The target is the FliG-like lateral flagellar C-ring switch protein of Escherichia coli.

Target sequence: MRERDEEVLEQLQDEMYDFFILSRQNEEVRRRLLDEVPMEDWAVALKGTEALLRRSIYAVMPKRQVQQLEAITARLGPVPVSRIEQIRREIMGIGP

Starting nanobody, numbered sequentially: EVQLVESGGGLVQAGGSLRLSCVASGIIIEDYSIAWYRQPPGNERDWVATIVLESTYYADSVKGRFTVSRDNAKNTLYLQMNSLEPEDTATYYCWDNDNRIWGQGTLVTVSS

Here is the predicted structure of the unmutated complex.
Amino acid sequence: MRERDEEVLEQLQDEMYDFFILSRQNEEVRRRLLDEVPMEDWAVALKGTEALLRRSIYAVMPKRQVQQLEAITARLGPVPVSRIEQIRREIMGIGP
Amino acid sequence: EVQLVESGGGLVQAGGSLRLSCVASGIIIEDYSIAWYRQPPGNERDWVATIVLESTYYADSVKGRFTVSRDNAKNTLYLQMNSLEPEDTATYYCWDNDNRIWGQGTLVTVSS
């Protein structure tokens, strides 16, 4: 379980991708995600994600928030896997 | 399997220029957030510049002097450093924010 942090992150990335694709189809969940999740948390949650997921999330944000998120991402250094996992699970708990 | 290798460091006089390279293998760098950091002698690593998708971001200390760019055919990130100052002396590292991989670094020494 703790032996391969990258396997854990890959599994969580797949779960985030599925969650976001489904949540994007539900306007209420999408609105809550934007309102309830700070940009700092998005930056942590998106660590290790591919461009496709990142672009999909950006597409539903106001441009001003995308700039803020990118600026935070640009300066975000190393983050423990356990912190990434925690934040991703909190985000996924907002959906239905 | 993911590997980042920096090169292009060396000794340069103040006011000069260098171009650093970060060659990636095991990933397609276009898909990820890749950054340059530097570690001055006896100090901690400091953020220099990052490319996120199509956007570039710079530390205030290097804005206007440094430019990050990408050559997707060579899977390589570049850092063009102009108007170098002795304060720019450091080991420069490439950092893959998404795969959490550091390169081994390339030393830049700027003499007065």

All structures and binding outcomes here are computed predictions, not measurements.

## Mutant 1: Leu53Phe

In the Leu53Phe mutant, predicted recognition of the target is poorer than in the reference, the starting nanobody. Neither docks reliably, so contacts cannot explain the effect of enlarging this CDR2 side chain.

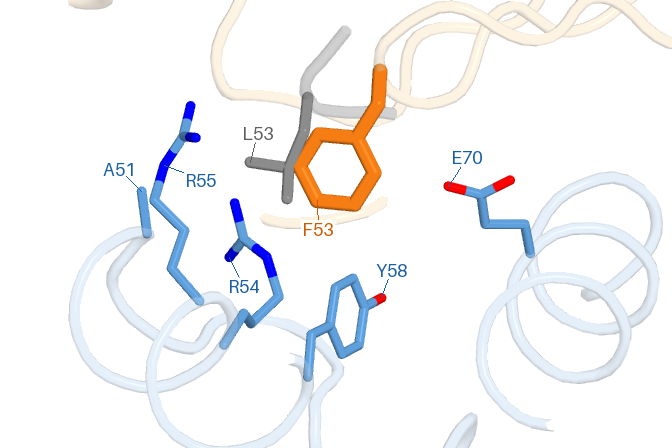
Leu53Phe with target Ala51, Arg54, Arg55 and Tyr58, showing the old side chain in gray, the new in orange and target residues in blue. In every panel, a dashed line is a polar contact in that particular model; the description keeps to bonds found in a majority of the models.

## Mutant 2: Leu53Phe, Asp98Ile

With Leu53Phe and Asp98Ile, the binder is expected to grip the target more loosely than the reference does. The second edit replaces a CDR3 charge with a hydrophobic branch, and placement remains uncertain.

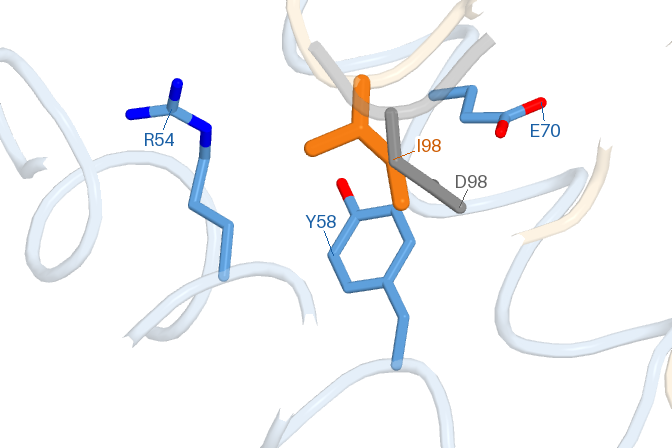
Asp98Ile with target Arg54, Tyr58 and Glu70, the old binder overlaid on the new pose.

## Mutant 3: Asp31Phe, Leu53Phe, Tyr57Trp

For Asp31Phe, Leu53Phe and Tyr57Trp, the affinity forecast is a decline from the reference. Extra aromatic bulk in CDR1 and CDR2 yields no dependable pose to interpret.

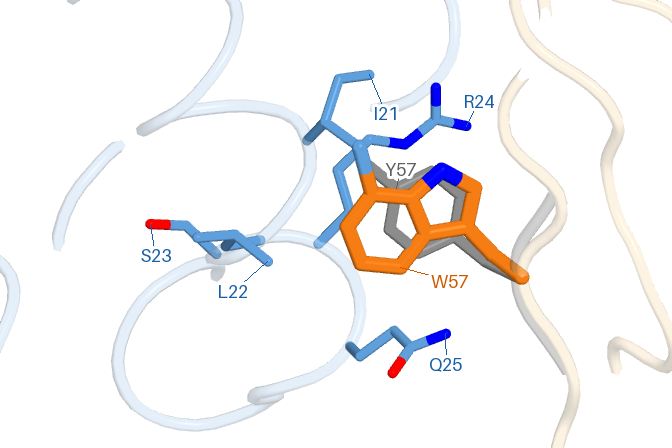
Tyr57Trp with target Ile21 through Gln25, the old binder overlaid on the new pose.

## Mutant 4: Val52Tyr, Leu53Gln

Val52Tyr with Leu53Gln is predicted to reduce affinity relative to the reference. Both CDR2 positions gain hydrogen-bonding groups, but the binder still finds no clear site.

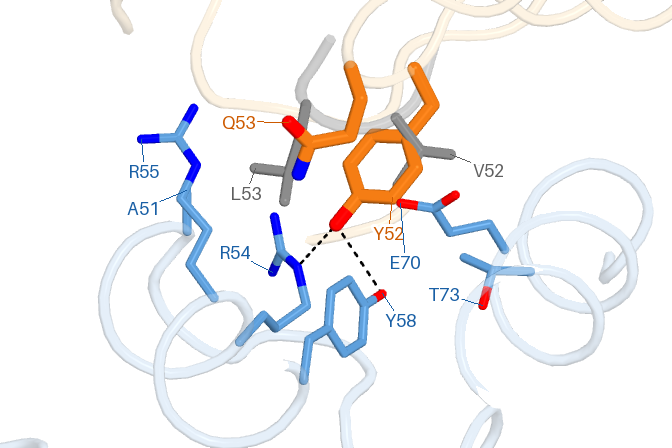
Val52Tyr and Leu53Gln with target Arg54, Arg55, Tyr58 and Glu70.

## Mutant 5: Tyr32Glu, Asn97Phe

In the mutant carrying Tyr32Glu and Asn97Phe, modelled recognition is poorer than in the reference. CDR1 gains an acid and CDR3 a ring, but docking is too uncertain to say why they fare worse.

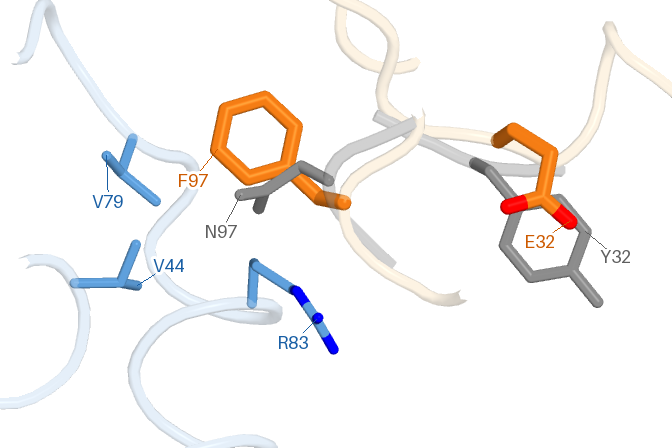
Asn97Phe and Tyr32Glu with target Val44, Val79 and Arg83, the old binder overlaid on the new pose.

## Mutant 6: Arg100Glu

Once Arg100Glu is made, the binder is expected to grip far more tightly than the reference does, and a well-defined pose appears. In CDR3, Glu100 forms a salt bridge with target Lys47, lies against Lys47 and Pro78, and hydrogen-bonds to the backbone of Val79. The arginine would plausibly have been repelled by that lysine. This mutant becomes the reference.

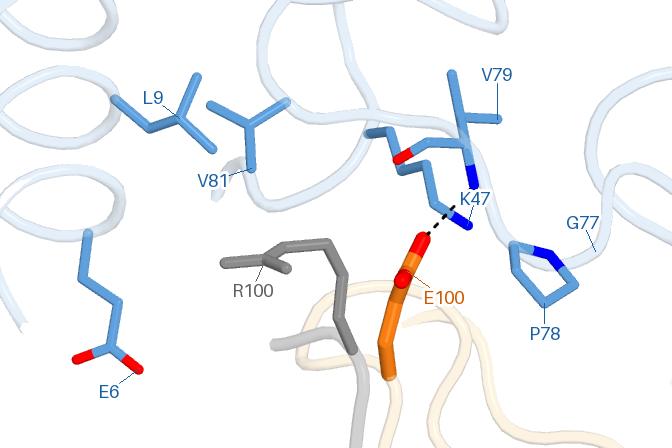
Arg100Glu with target Lys47, Pro78 and Val79.

## Mutant 7: Tyr32Thr, Ser33Gly, Glu100Leu

The affinity forecast for Tyr32Thr, Ser33Gly and Glu100Leu is a steep decline from the reference. Leu100 touches target Met1, Lys47 and Gly48 but cannot keep the salt bridge or the Val79 hydrogen bond. In CDR1, position 32 trades packing on target Glu50 for a graze of Arg54, and position 33 loses its faint contacts.

The pose shifts. Binder Asp31 and Asn97 gain polar contacts, while Leu53 leaves target Arg55 and Tyr58, and binder Glu54 loses its salt bridge to Arg55. No single edit can be blamed.

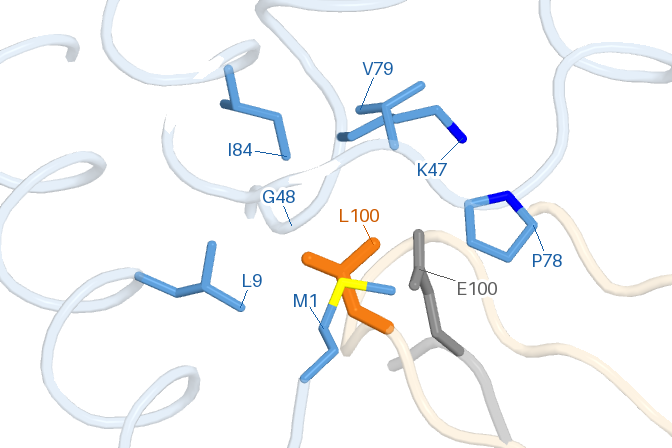
Glu100Leu with target Met1, Lys47, Gly48 and Val79.

## Mutant 8: Ser33Ile, Leu53Phe

Ser33Ile with Leu53Phe is predicted to enhance affinity over the reference. Ser33 only brushed target Arg54 and Thr73, whereas Ile33 rests firmly against Arg54. Phe53 covers the same target residues as the leucine: Ala51, Arg54, Arg55 and Tyr58. Larger nonpolar groups may fit better along the arginines' hydrocarbon stems, though the edits' contributions cannot be separated. Both carry into the new reference.

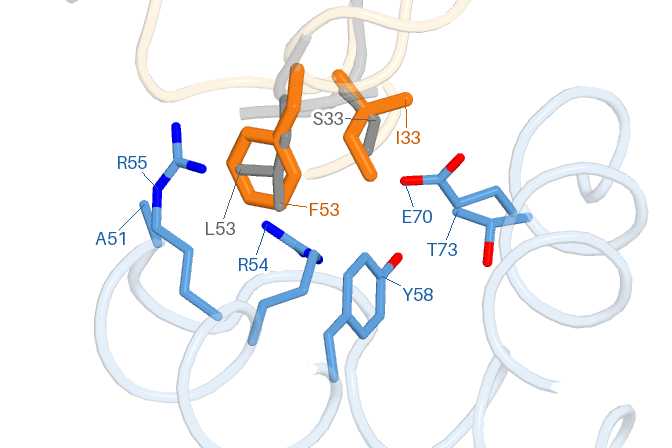
Leu53Phe and Ser33Ile with target Arg54, Arg55, Tyr58 and Thr73.

## Mutant 9: Phe53Ile, Asp98Thr

With Phe53Ile and Asp98Thr, computed recognition is much poorer than in the reference. Of the phenylalanine's partners, Ile53 retains only target Tyr58. Thr98 still touches target Gly48 but lacks the aspartate's hydrogen bond to that backbone and its salt bridge with Arg54. Both edits let go of Arg54, which may explain the large loss.

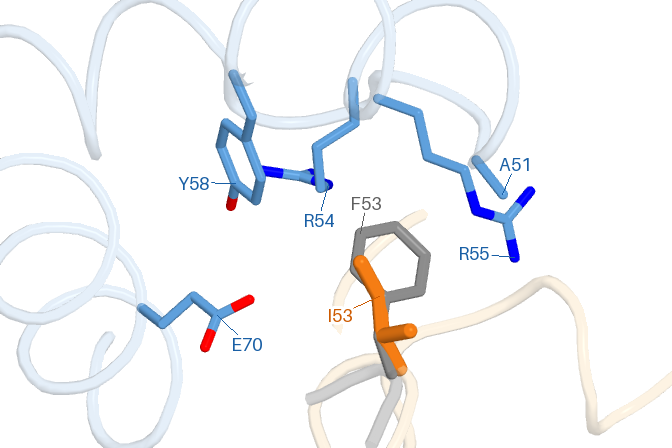
Phe53Ile with target Ala51, Arg54, Arg55 and Tyr58.

## Mutant 10: Thr50Leu, Glu100Thr

After Thr50Leu and Glu100Thr, the modelled grip is far looser than that of the reference, and reliable docking is lost. In CDR2, leucine lacks the hydroxyl with which Thr50 bonded to the backbone of target Ala74. Thr100 is neutral and probably too short to replace the glutamate's links to target Lys47 and Val79. Either edit could be responsible.

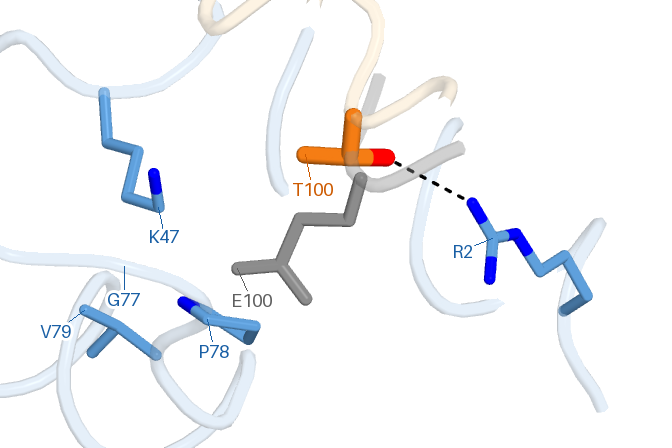
Glu100Thr with target Lys47, Pro78 and Val79.

## Mutant 11: Tyr32Glu, Phe53Glu, Asn99Arg

For Tyr32Glu, Phe53Glu and Asn99Arg, the affinity forecast is an improvement over the reference. Glu53 gives up the ring's packing on target Ala51 and Arg54, but forms salt bridges with Arg54 and Arg55 while still lying against Arg55 and Tyr58. Nearby, the backbones of binder Glu30 and Asp31 gain hydrogen bonds to Arg55 and Arg54 respectively, and Asp31 pairs with the charge of Arg55.

Positions 32 and 99 make no lasting target contact before or after. Charge matching at 53 is thus the likeliest explanation, although it is not isolated. All three edits enter the reference.

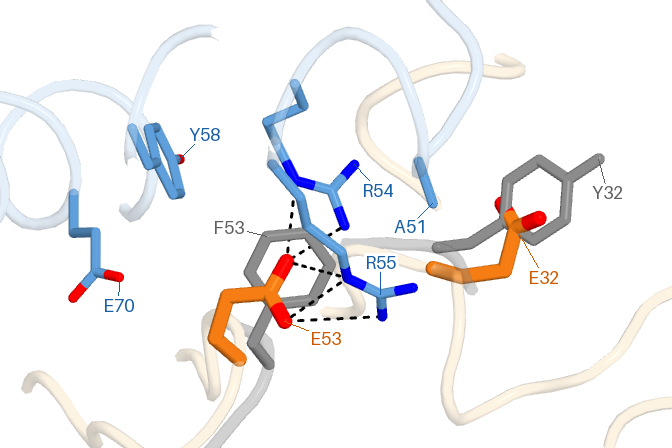
Phe53Glu and Tyr32Glu with target Arg54, Arg55 and Tyr58.

## Mutant 12: Asp98Trp

Asp98Trp is predicted to reduce affinity relative to the reference. The indole lies against target Gly48 and Thr49, but the Arg54 salt bridge and Gly48 hydrogen bond disappear. Binder Tyr37 loses its bond to the target's Gly77 backbone, and Asn97 exchanges a bond to Lys47 for one to the Leu76 backbone. Added surface apparently cannot replace the small acid's polar contacts.

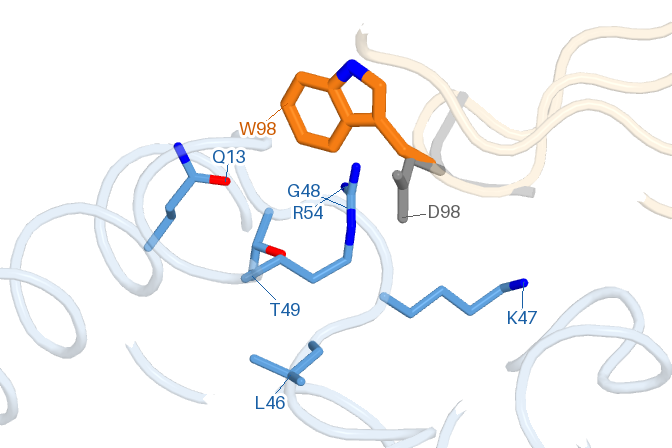
Asp98Trp with target Lys47, Gly48, Thr49 and Arg54.

## Mutant 13: Val52Asn, Ser55Arg

In the mutant with Val52Asn and Ser55Arg, predicted recognition is poorer than in the reference. Val52 sat against target Glu70 and Ala74, whereas Asn52 only skims Glu70. Binder Ser55 hydrogen-bonded to Glu70, but its arginine replacement finds no stable partner despite the complementary charge. Binder Glu30 and Asp31 also lose their backbone bonds to the target's arginines, suggesting that the disturbance spreads to CDR1.

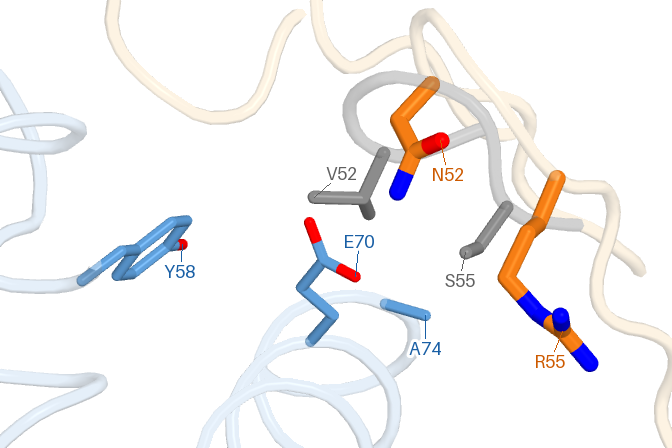
Val52Asn and Ser55Arg with target Tyr58, Glu70 and Ala74.

## Mutant 14: Thr50Ala, Val52Pro, Glu100Gln

With Thr50Ala, Val52Pro and Glu100Gln, the binder is expected to grip about as tightly as the reference does. Ala50 and Pro52 both still touch target Ala74, though the backbone hydrogen bond from 50 and the Glu70 contact from 52 are gone. Gln100 loses the salt bridge and Pro78 packing, yet stays against target Lys47 and bonded to Val79.

Elsewhere, binder Tyr37 and Ser55 lose hydrogen bonds, while Trp95 gains one to the target's Leu76 backbone and Glu53 reaches Glu70. These gains may compensate, and the charge at 100 appears dispensable in this setting. The reference is unchanged.

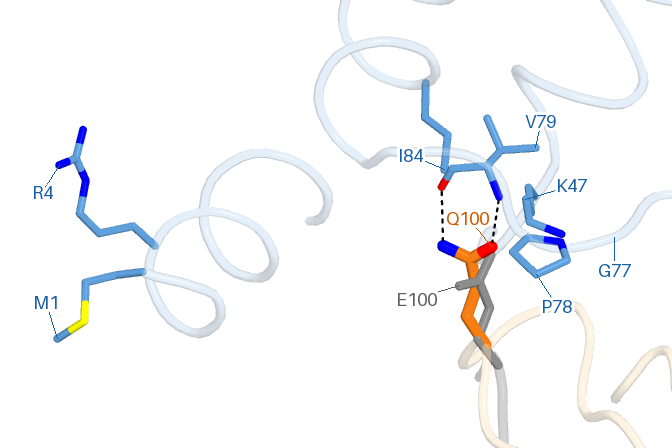
Glu100Gln with target Lys47, Pro78 and Val79.

## Mutant 15: Glu53Leu, Asn97Pro

The affinity forecast for Glu53Leu with Asn97Pro is a sharp decline from the reference. Leu53 keeps the packing on target Arg55 and Tyr58 but forfeits both salt bridges. Pro97 retains a backbone hydrogen bond to target Lys47 and loses the one made by the asparagine side chain. Binder Glu30, Ile33 and Tyr37 also shed contacts. Weakening polar anchors in two loops at once probably accounts for the drop.

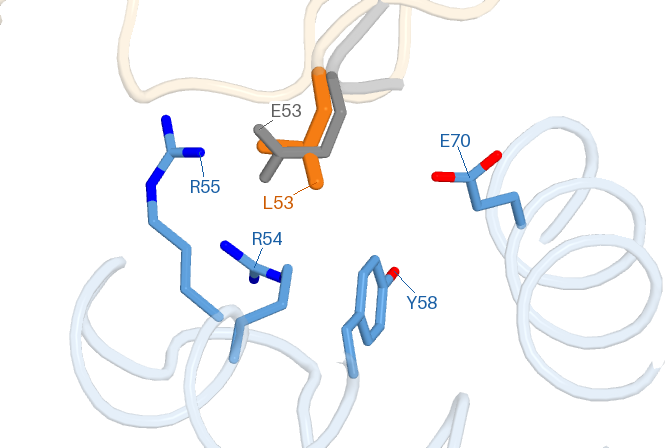
Glu53Leu with target Arg54, Arg55 and Tyr58.

## Mutant 16: Tyr57Thr, Asn97Glu

Tyr57Thr with Asn97Glu is predicted to reduce affinity greatly relative to the reference, leaving no trustworthy pose. Tyr57 spanned target Glu70, Ala71 and Ala74 and hydrogen-bonded to Glu70, a reach that threonine probably cannot match. Glu97 might be expected to suit target Lys47, but could disturb the asparagine's bonding geometry. The two effects cannot be told apart.

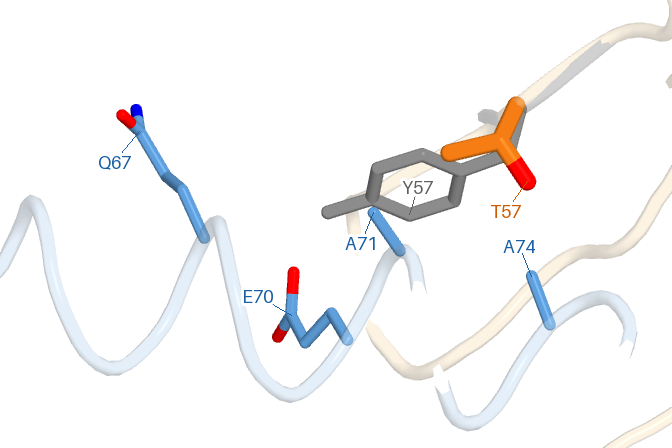
Tyr57Thr with target Glu70, Ala71 and Ala74, the mutant overlaid on the reference pose.

## Mutant 17: Ser55Arg, Glu100Tyr

With Ser55Arg and Glu100Tyr, modelled recognition is poorer than in the reference. This time the binder's new arginine forms a salt bridge with target Glu70, replacing the serine's hydrogen bond. Tyr100 loses the Lys47 salt bridge but keeps the Val79 bond and extends its packing to target Leu9 and Ile84. Binder Tyr37, Asn97 and Trp102 gain contacts, while Glu30, Asp31 and Ile33 lose some. The loosening of CDR1 may outweigh the gains, though the contacts do not settle this.

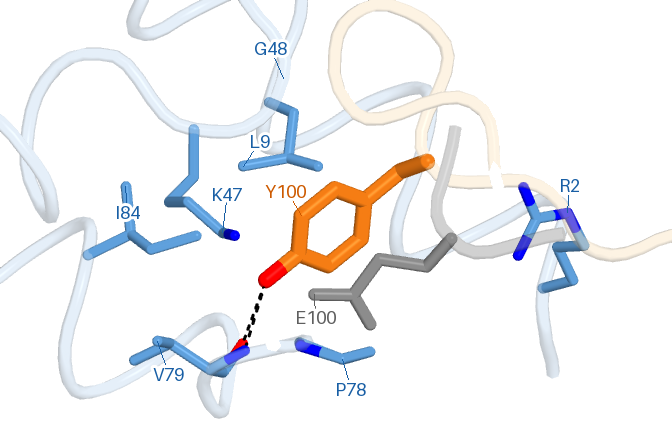
Glu100Tyr with target Leu9, Lys47, Pro78, Val79 and Ile84.

## What the predictions favor

The best design is mutant 11, which carries Tyr32Glu, Ser33Ile, Leu53Glu, Asn99Arg and Arg100Glu. It has a confidently modelled interface and is predicted to bind far better than the starting nanobody.

Final sequence: EVQLVESGGGLVQAGGSLRLSCVASGIIIEDEIIAWYRQPPGNERDWVATIVEESTYYADSVKGRFTVSRDNAKNTLYLQMNSLEPEDTATYYCWDNDREIWGQGTLVTVSS

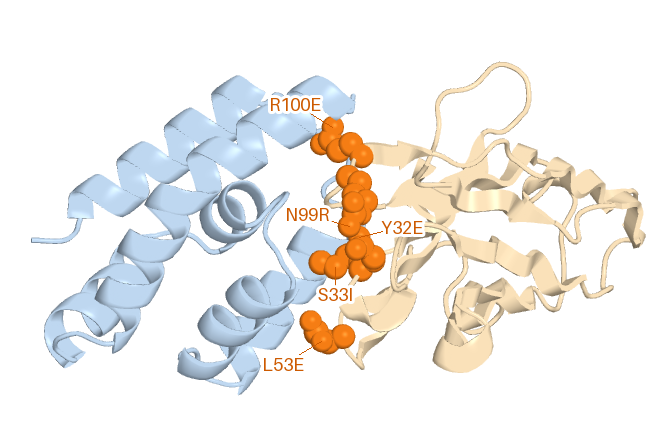
The final complex, with the target in pale blue, the binder in pale orange and side chains that differ from the start as orange spheres.

The predictions favor acids facing the target's basic residues: binder Asp31, Glu53 and Asp98 around Arg54 and Arg55, and Glu100 at Lys47. Single edits support the choices at 98 and 100 most directly. Position 100 suits a long polar side chain that reaches the target's Val79 backbone, and glutamine is tolerated there alongside other edits. Binder Asn97 adds hydrogen bonds to Lys47, and Ile33 supplies nonpolar packing on target Arg54 and Thr73.

Around target Glu70 and Ala74, the favored arrangement is compact side chains at binder positions 50, 52 and 55, with a tyrosine at 57. Binder Trp95 covers target Gly77 and Pro78, while framework Tyr37 and Trp47 bond to the backbone of Gly77 and Ala74. These three binder residues are never edited, so their importance is inferred from contacts alone.

The predictions disfavor arginine at 100 and tryptophan at 98. With less certainty, because the edits come in combinations, they also disfavor arginine at 55, leucine at 50, shortening Tyr57, replacing Asn97, and exchanging the interface acids for hydrophobic side chains.